Side-chain swaps in a minibinder against a carrier protein

The target, a carrier domain-containing protein from Streptomycetaceae: MAELTEPGEPPRPSRPAAPRGPAASAGPGDPGALTGLVADVLRTPVEEVTEETGPATTSAWTSLRHVQIVSRVEQVYGIRFTGREARGCRTVGALRAALAGKLGAP

The starting design, an 87-residue minibinder: EEEEEEEEEELIRIFIRIFKKNVEKIIKRVIRRNPEAGELARQILELIERWIRDIEEEDEAEDREDVIAYILEIIAVIAELKALVKA

The site centered on a target helix bearing Leu64, Val67 and Val70, flanked by polar residues and by Arg80, Arg84 and Arg87. The binder faced it with its second and third helices. All structures and binding effects here came from computational prediction, with no laboratory measurement. Each mutant was compared with the template, the best design up to that point. Swapped residues always belong to the binder, and the residues they touch to the target.

We began with Leu40→Glu + Leu47→Asp, in the second helix. Leu40 had rested on Gln68, and Leu47 on Val67 and Val70. This binder was predicted to underperform the template. It found no reliable placement, perhaps because a carboxylate is costly to bury against valines.

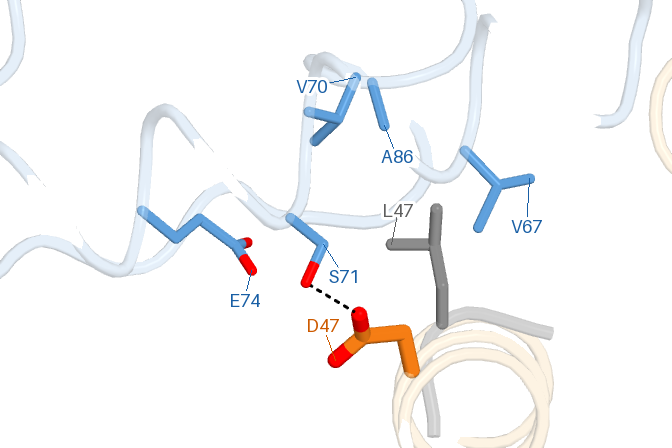
Leu47→Asp near target Val67 and Val70, with the old side chain gray, the new one orange and target residues blue. Throughout, dashed lines are the polar contacts of just the one model drawn; the text counts only contacts that most of the models share.

Next came Trp51→Phe + Tyr70→Trp. Trp51, in the second helix, had covered His66, Val67, Gly83 and Ala86. Tyr70, in the third, had touched Gly83 and Arg87 and hydrogen-bonded to the Arg84 backbone. The change seemed to do little to predicted binding. Phe51 lay against Gly83, Ala86 and Arg87, and Trp70 against Arg87, so other aromatic rings could apparently serve.

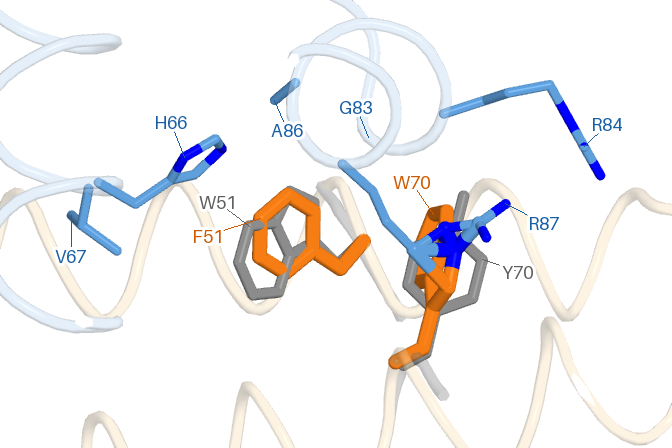
Trp51→Phe + Tyr70→Trp beside target Val67, Gly83, Ala86 and Arg87.

Glu58→Tyr + Glu80→Thr removed two acids. Glu58, in a loop, had formed a salt bridge with Arg84. Glu80, in the third helix, had hydrogen-bonded to Thr62 and the backbone of Ser63 and Leu64. Under these swaps, modelled binding was worse, and the pose was uncertain. A carboxylate suits the exposed backbone NH groups at the start of a helix, and threonine may have been a poor substitute, though the lost salt bridge could also have mattered.

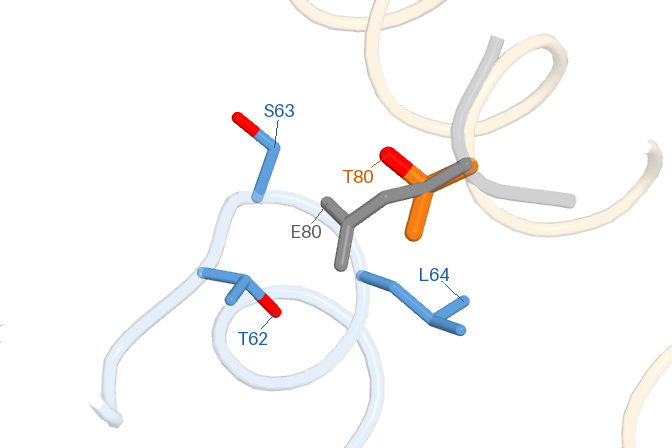
Glu80→Thr near target Thr62, Ser63 and Leu64.

Leu47→Pro + Asp66→Tyr replaced the leucine on Val67 and Val70 and a third-helix acid paired with Arg84 and Arg87. The pair appeared beneficial to predicted binding and became the template. Pro47 touched Val67 and Ser71, while Tyr66 lay along both arginines and bonded to the Arg84 backbone. The binder's Gln43 gained a hydrogen bond to target Gln68, and its Ile48 reached Val67, although two backbone hydrogen bonds were lost elsewhere. Proline usually disturbs helices, but here its compact ring may have let this one settle closer.

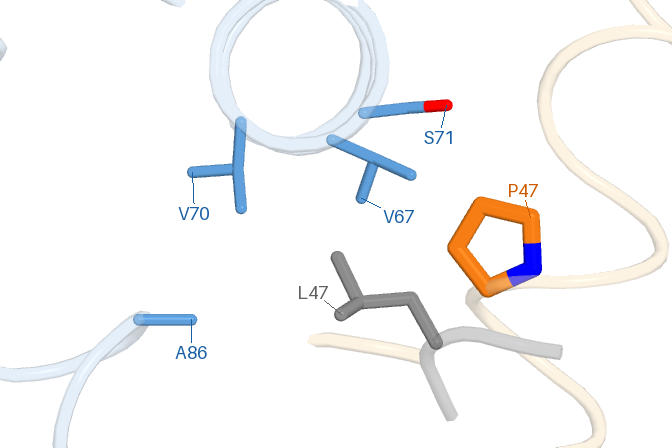
Leu47→Pro beside target Val67, Val70 and Ser71.

In Glu46→Tyr + Glu80→Tyr, the first acid had been paired with Arg80, and the second had held Thr62 and the Leu64 backbone. This binder was predicted to fall far short of the template. No dependable pose emerged. Losing two charged anchors for bulky rings probably explained it, and both failed docking attempts with a swap at 80 lacked its acid.

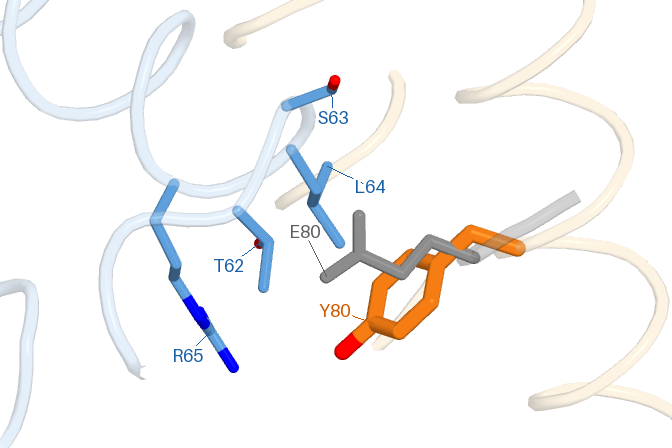
Glu80→Tyr, laid onto the earlier design's pose, near target Thr62, Ser63 and Leu64.

Then came Gln43→Glu + Glu65→Asp. Gln43, in the second helix, had bonded to Gln68, while Glu65 had no lasting contact. The change seemed to help in the prediction, and both swaps were kept. Glu43 preserved the Gln68 bond and added a backbone hydrogen bond with Ser71 and a salt bridge to Arg72. Asp65 stayed off the target, so the new charge pairing was the likelier cause.

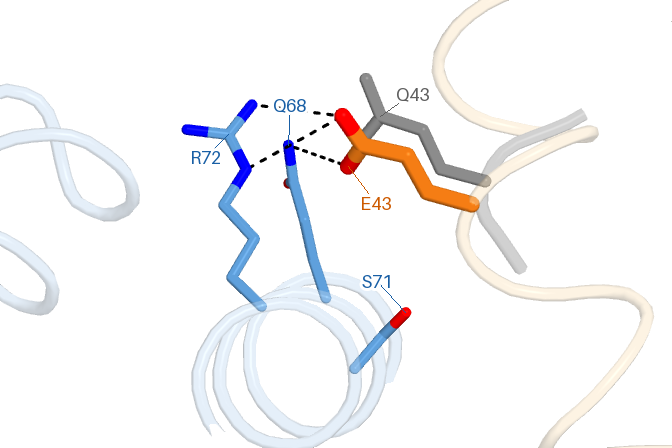
Gln43→Glu beside target Gln68, Ser71 and Arg72.

Asp54→Ser + Leu84→Tyr altered two peripheral residues, which had only grazed Gly83 and Leu64, respectively. Under these swaps, computed binding was worse. Ser54 still brushed Gly83, and Tyr84 brushed Arg65. Such faint contacts did not explain the decline.

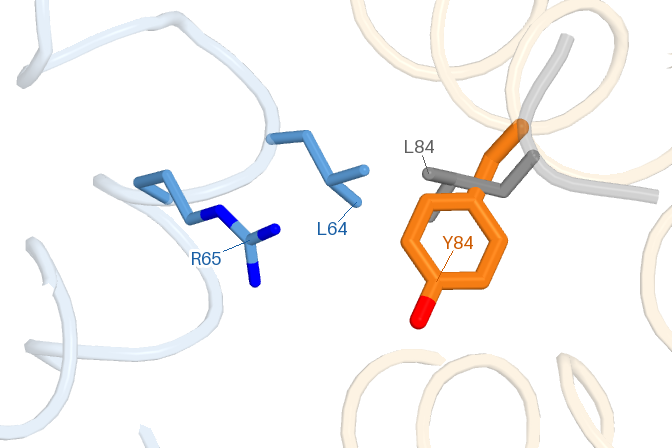
Leu84→Tyr near target Leu64 and Arg65.

Glu43→Asn + Trp51→Met changed the partner of Gln68, Ser71 and Arg72, along with a ring that by then covered Val67, Val70, Thr82, Gly83 and Ala86 and bonded to the Phe81 backbone. The pair appeared detrimental to predicted binding. Asn43 held nothing steadily, and Met51 scarcely reached Val67. Asparagine was probably too short as well as uncharged, and methionine lacked the broad face shared by tryptophan and phenylalanine.

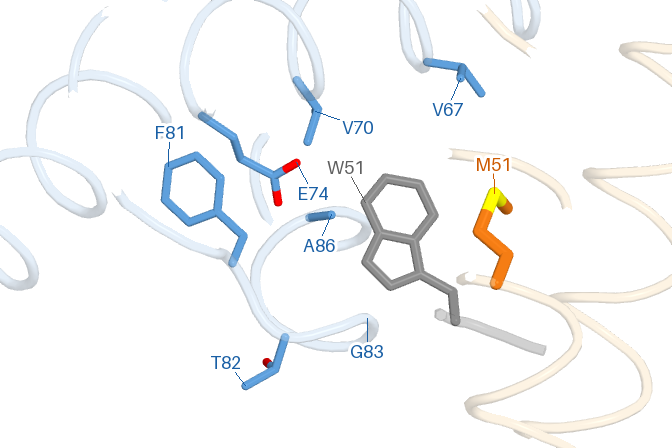
Trp51→Met among target Val67, Val70, Phe81, Gly83 and Ala86.

Glu1→Pro + Glu73→Thr combined a terminal residue that had no steady contact with a third-helix acid that had formed a salt bridge to Arg87. This binder was predicted to roughly match the template. Pro1 stayed clear, and Thr73 only skimmed Ser63 and Arg87, suggesting that this bridge was dispensable.

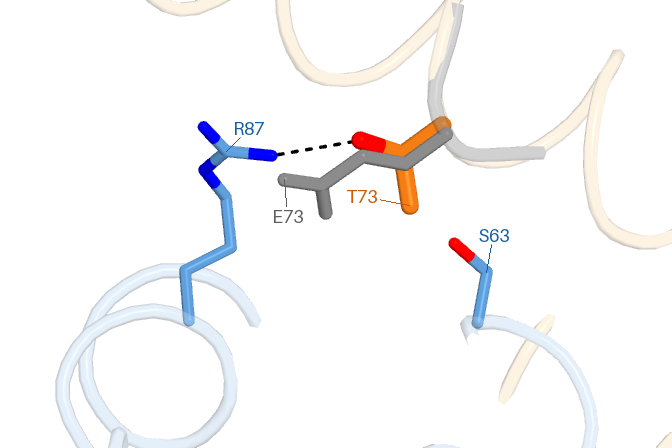
Glu73→Thr near target Ser63 and Arg87.

Glu43→Gln + Glu73→Lys took away the acids paired with Arg72 and Arg87. The change seemed to hurt modelled binding, and the template stayed. Gln43 kept its hydrogen bonds to Gln68 and Ser71 but lost the salt bridge, and Lys73 merely brushed Ser63. Since threonine had been tolerated at 73, the lost charge at 43 was a plausible cause, though the lysine could have contributed.

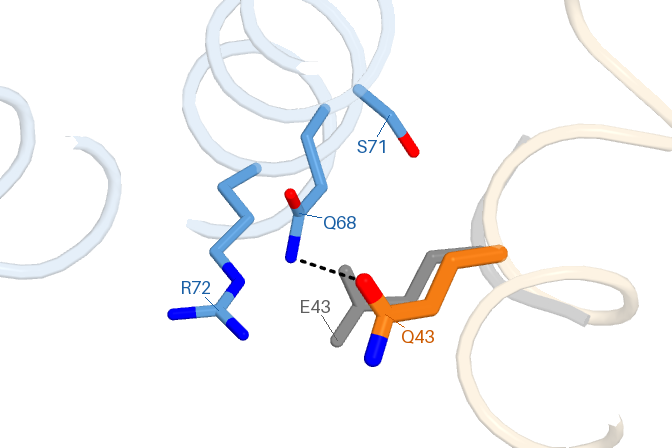
Glu43→Gln beside target Gln68, Ser71 and Arg72.

With Leu40→Ala + Glu73→Arg, we lost a leucine lying on Leu64 and Gln68 and, again, the partner of Arg87. Under these swaps, predicted binding was essentially unaffected, so neither was carried forward. Ala40 still touched both residues, while Arg73 put a like charge near Arg87. New packing, including the binder's Ile44 on target Gln68, may have offset any repulsion.

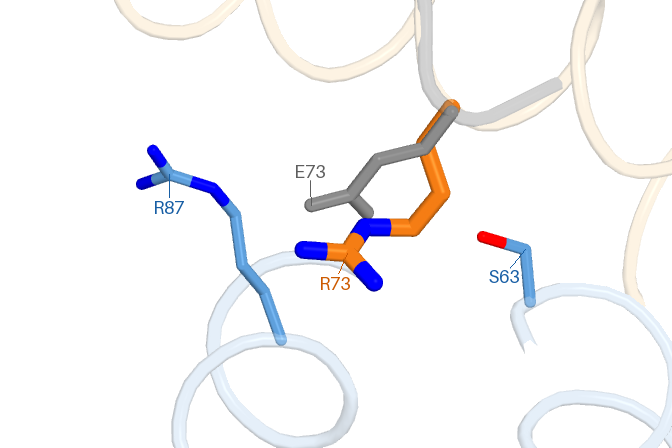
Glu73→Arg near target Ser63 and Arg87.

Leu40→Ala + Asp54→Gln shortened the same leucine and replaced the aspartate that grazed Gly83. The pair appeared beneficial to computed binding and gave the next template. Ala40 sat on Leu64, and Gln54 hydrogen-bonded to the Gly83 backbone. Glutamine's extra reach may have helped, but neither swap was tested alone.

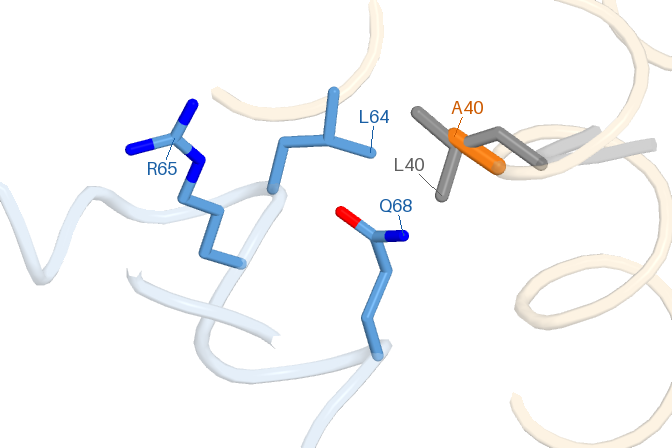
Leu40→Ala beside target Leu64, Arg65 and Gln68.

Tyr66→Asn + Tyr70→Val + Leu72→Gln + Glu80→Asp reworked the third helix. Tyr66 had held Arg84, Tyr70 had rested on Gly83 and Arg87, Leu72 had no steady partner, and Glu80 had bonded to Thr62 and the Leu64 backbone. This binder was predicted to outbind the template and replaced it. Asn66 packed on Arg84 and bonded to Arg87, Val70 made only light contact, and Gln72 stayed free. Asp80 bonded to the backbone of both Ser63 and Leu64, although the binder's Gln54 lost its bond to target Gly83. The shorter acid may have capped the target helix more neatly, but the credit belonged to the whole set.

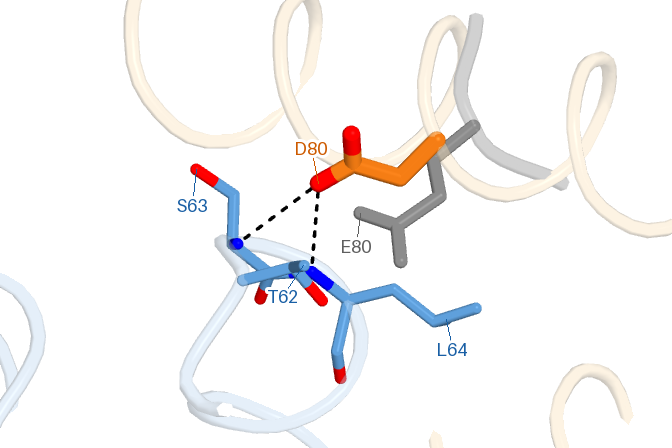
Glu80→Asp beside target Thr62, Ser63 and Leu64.

In Arg13→Leu + Pro47→Leu, the first-helix arginine had no steady contact, and the proline had touched Val67. The change seemed to hurt predicted binding badly. Leu13 stayed off the target, while Leu47 spread over Val67, Val70 and Ser71. Yet the binder's Ala40 left target Leu64, and its Glu43 lost the hydrogen bonds to Gln68 and Ser71. Leucine may have levered that stretch of helix away, trading useful neighboring contacts for its own, though an effect of Leu13 on the fold could not be excluded.

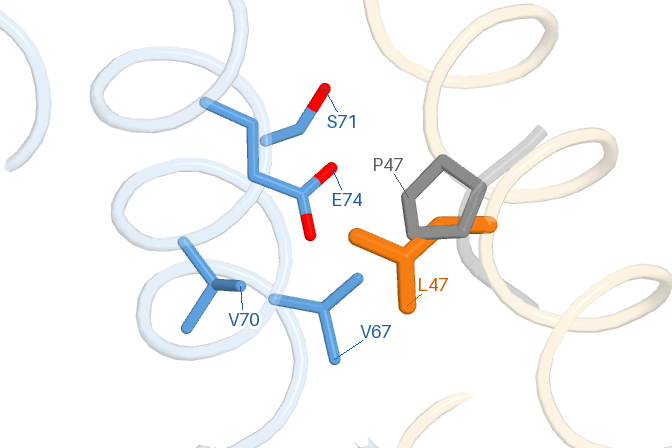
Pro47→Leu beside target Val67, Val70 and Ser71.

Glu10→Arg + Ala61→Asp involved first- and third-helix positions with no lasting hold on the target. Under these swaps, modelled binding was about the same. Neither new residue engaged the target, which probably explained the tolerance.

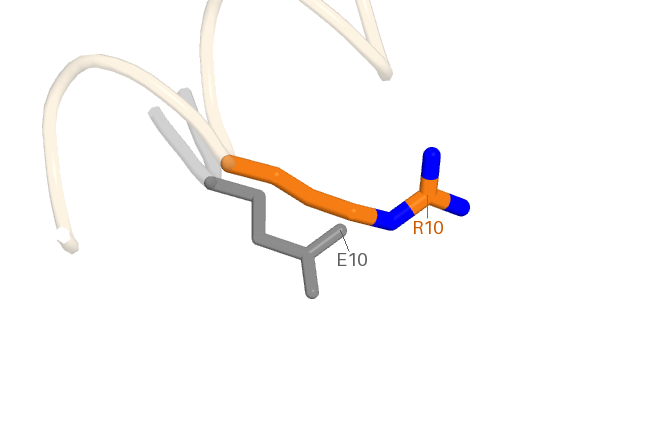
Glu10→Arg, with no target residue close enough to be drawn.

Glu7→Arg + Glu73→Thr paired a noncontacting first-helix acid with one that now only skimmed Ser63, His66 and Val67. The pair appeared detrimental to predicted binding. Arg7 made no steady contact, and Thr73 grazed Val67 and Arg87. The binder's Asn66 traded target Arg87 for the Arg84 backbone, while its Gln72 picked up Arg87. These shifts offered no clear explanation, especially as Thr73 had been tolerated in an earlier template.

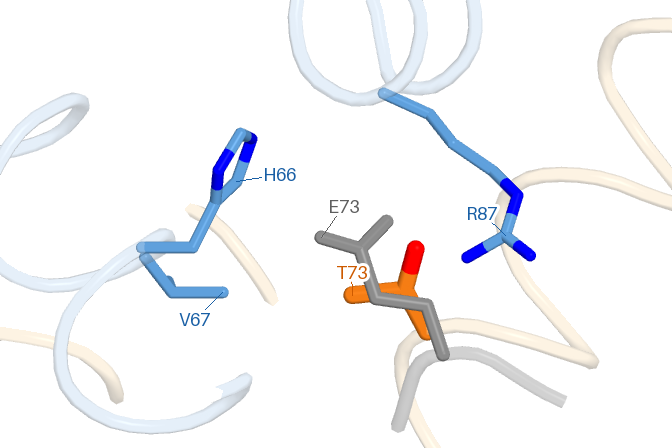
Glu73→Thr near target His66, Val67 and Arg87.

The best design overall was therefore the mutant that introduced Asp80, with a confidently modelled interface and far better predicted binding than the start. It carried Leu40→Ala + Gln43→Glu + Leu47→Pro + Asp54→Gln + Glu65→Asp + Asp66→Asn + Tyr70→Val + Leu72→Gln + Glu80→Asp.

Its sequence: EEEEEEEEEELIRIFIRIFKKNVEKIIKRVIRRNPEAGEAAREILEPIERWIRQIEEEDEAEDRDNVIAVIQEIIAVIADLKALVKA

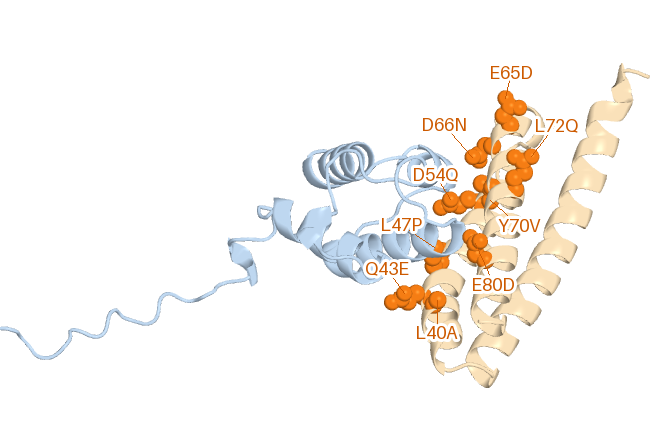
The final complex, with the target pale blue, the binder pale orange and side chains that differ from the start as orange spheres.

So what did this target want? The predictions favored a nonpolar core, with a broad aromatic at binder position 51 over target Val67, Val70, Gly83 and Ala86, compact proline at 47, and room for alanine at 40. The binder's Ile44, Val77 and Leu81, never varied, packed around target Leu64. At the edges, the predictions favored glutamate at 43 for target Gln68 and Arg72, and an acid at 80 for the backbone of target Ser63 and Leu64. The binder's Arg50 paired with target Glu74, and its Asp63 and Asn66 engaged target Arg84 and Arg87, while position 73 was less decisive. With the caution that every swap came with others, the predictions argued against aspartate or a return to leucine at 47, methionine at 51, and giving up the negative charge at 43 or 80.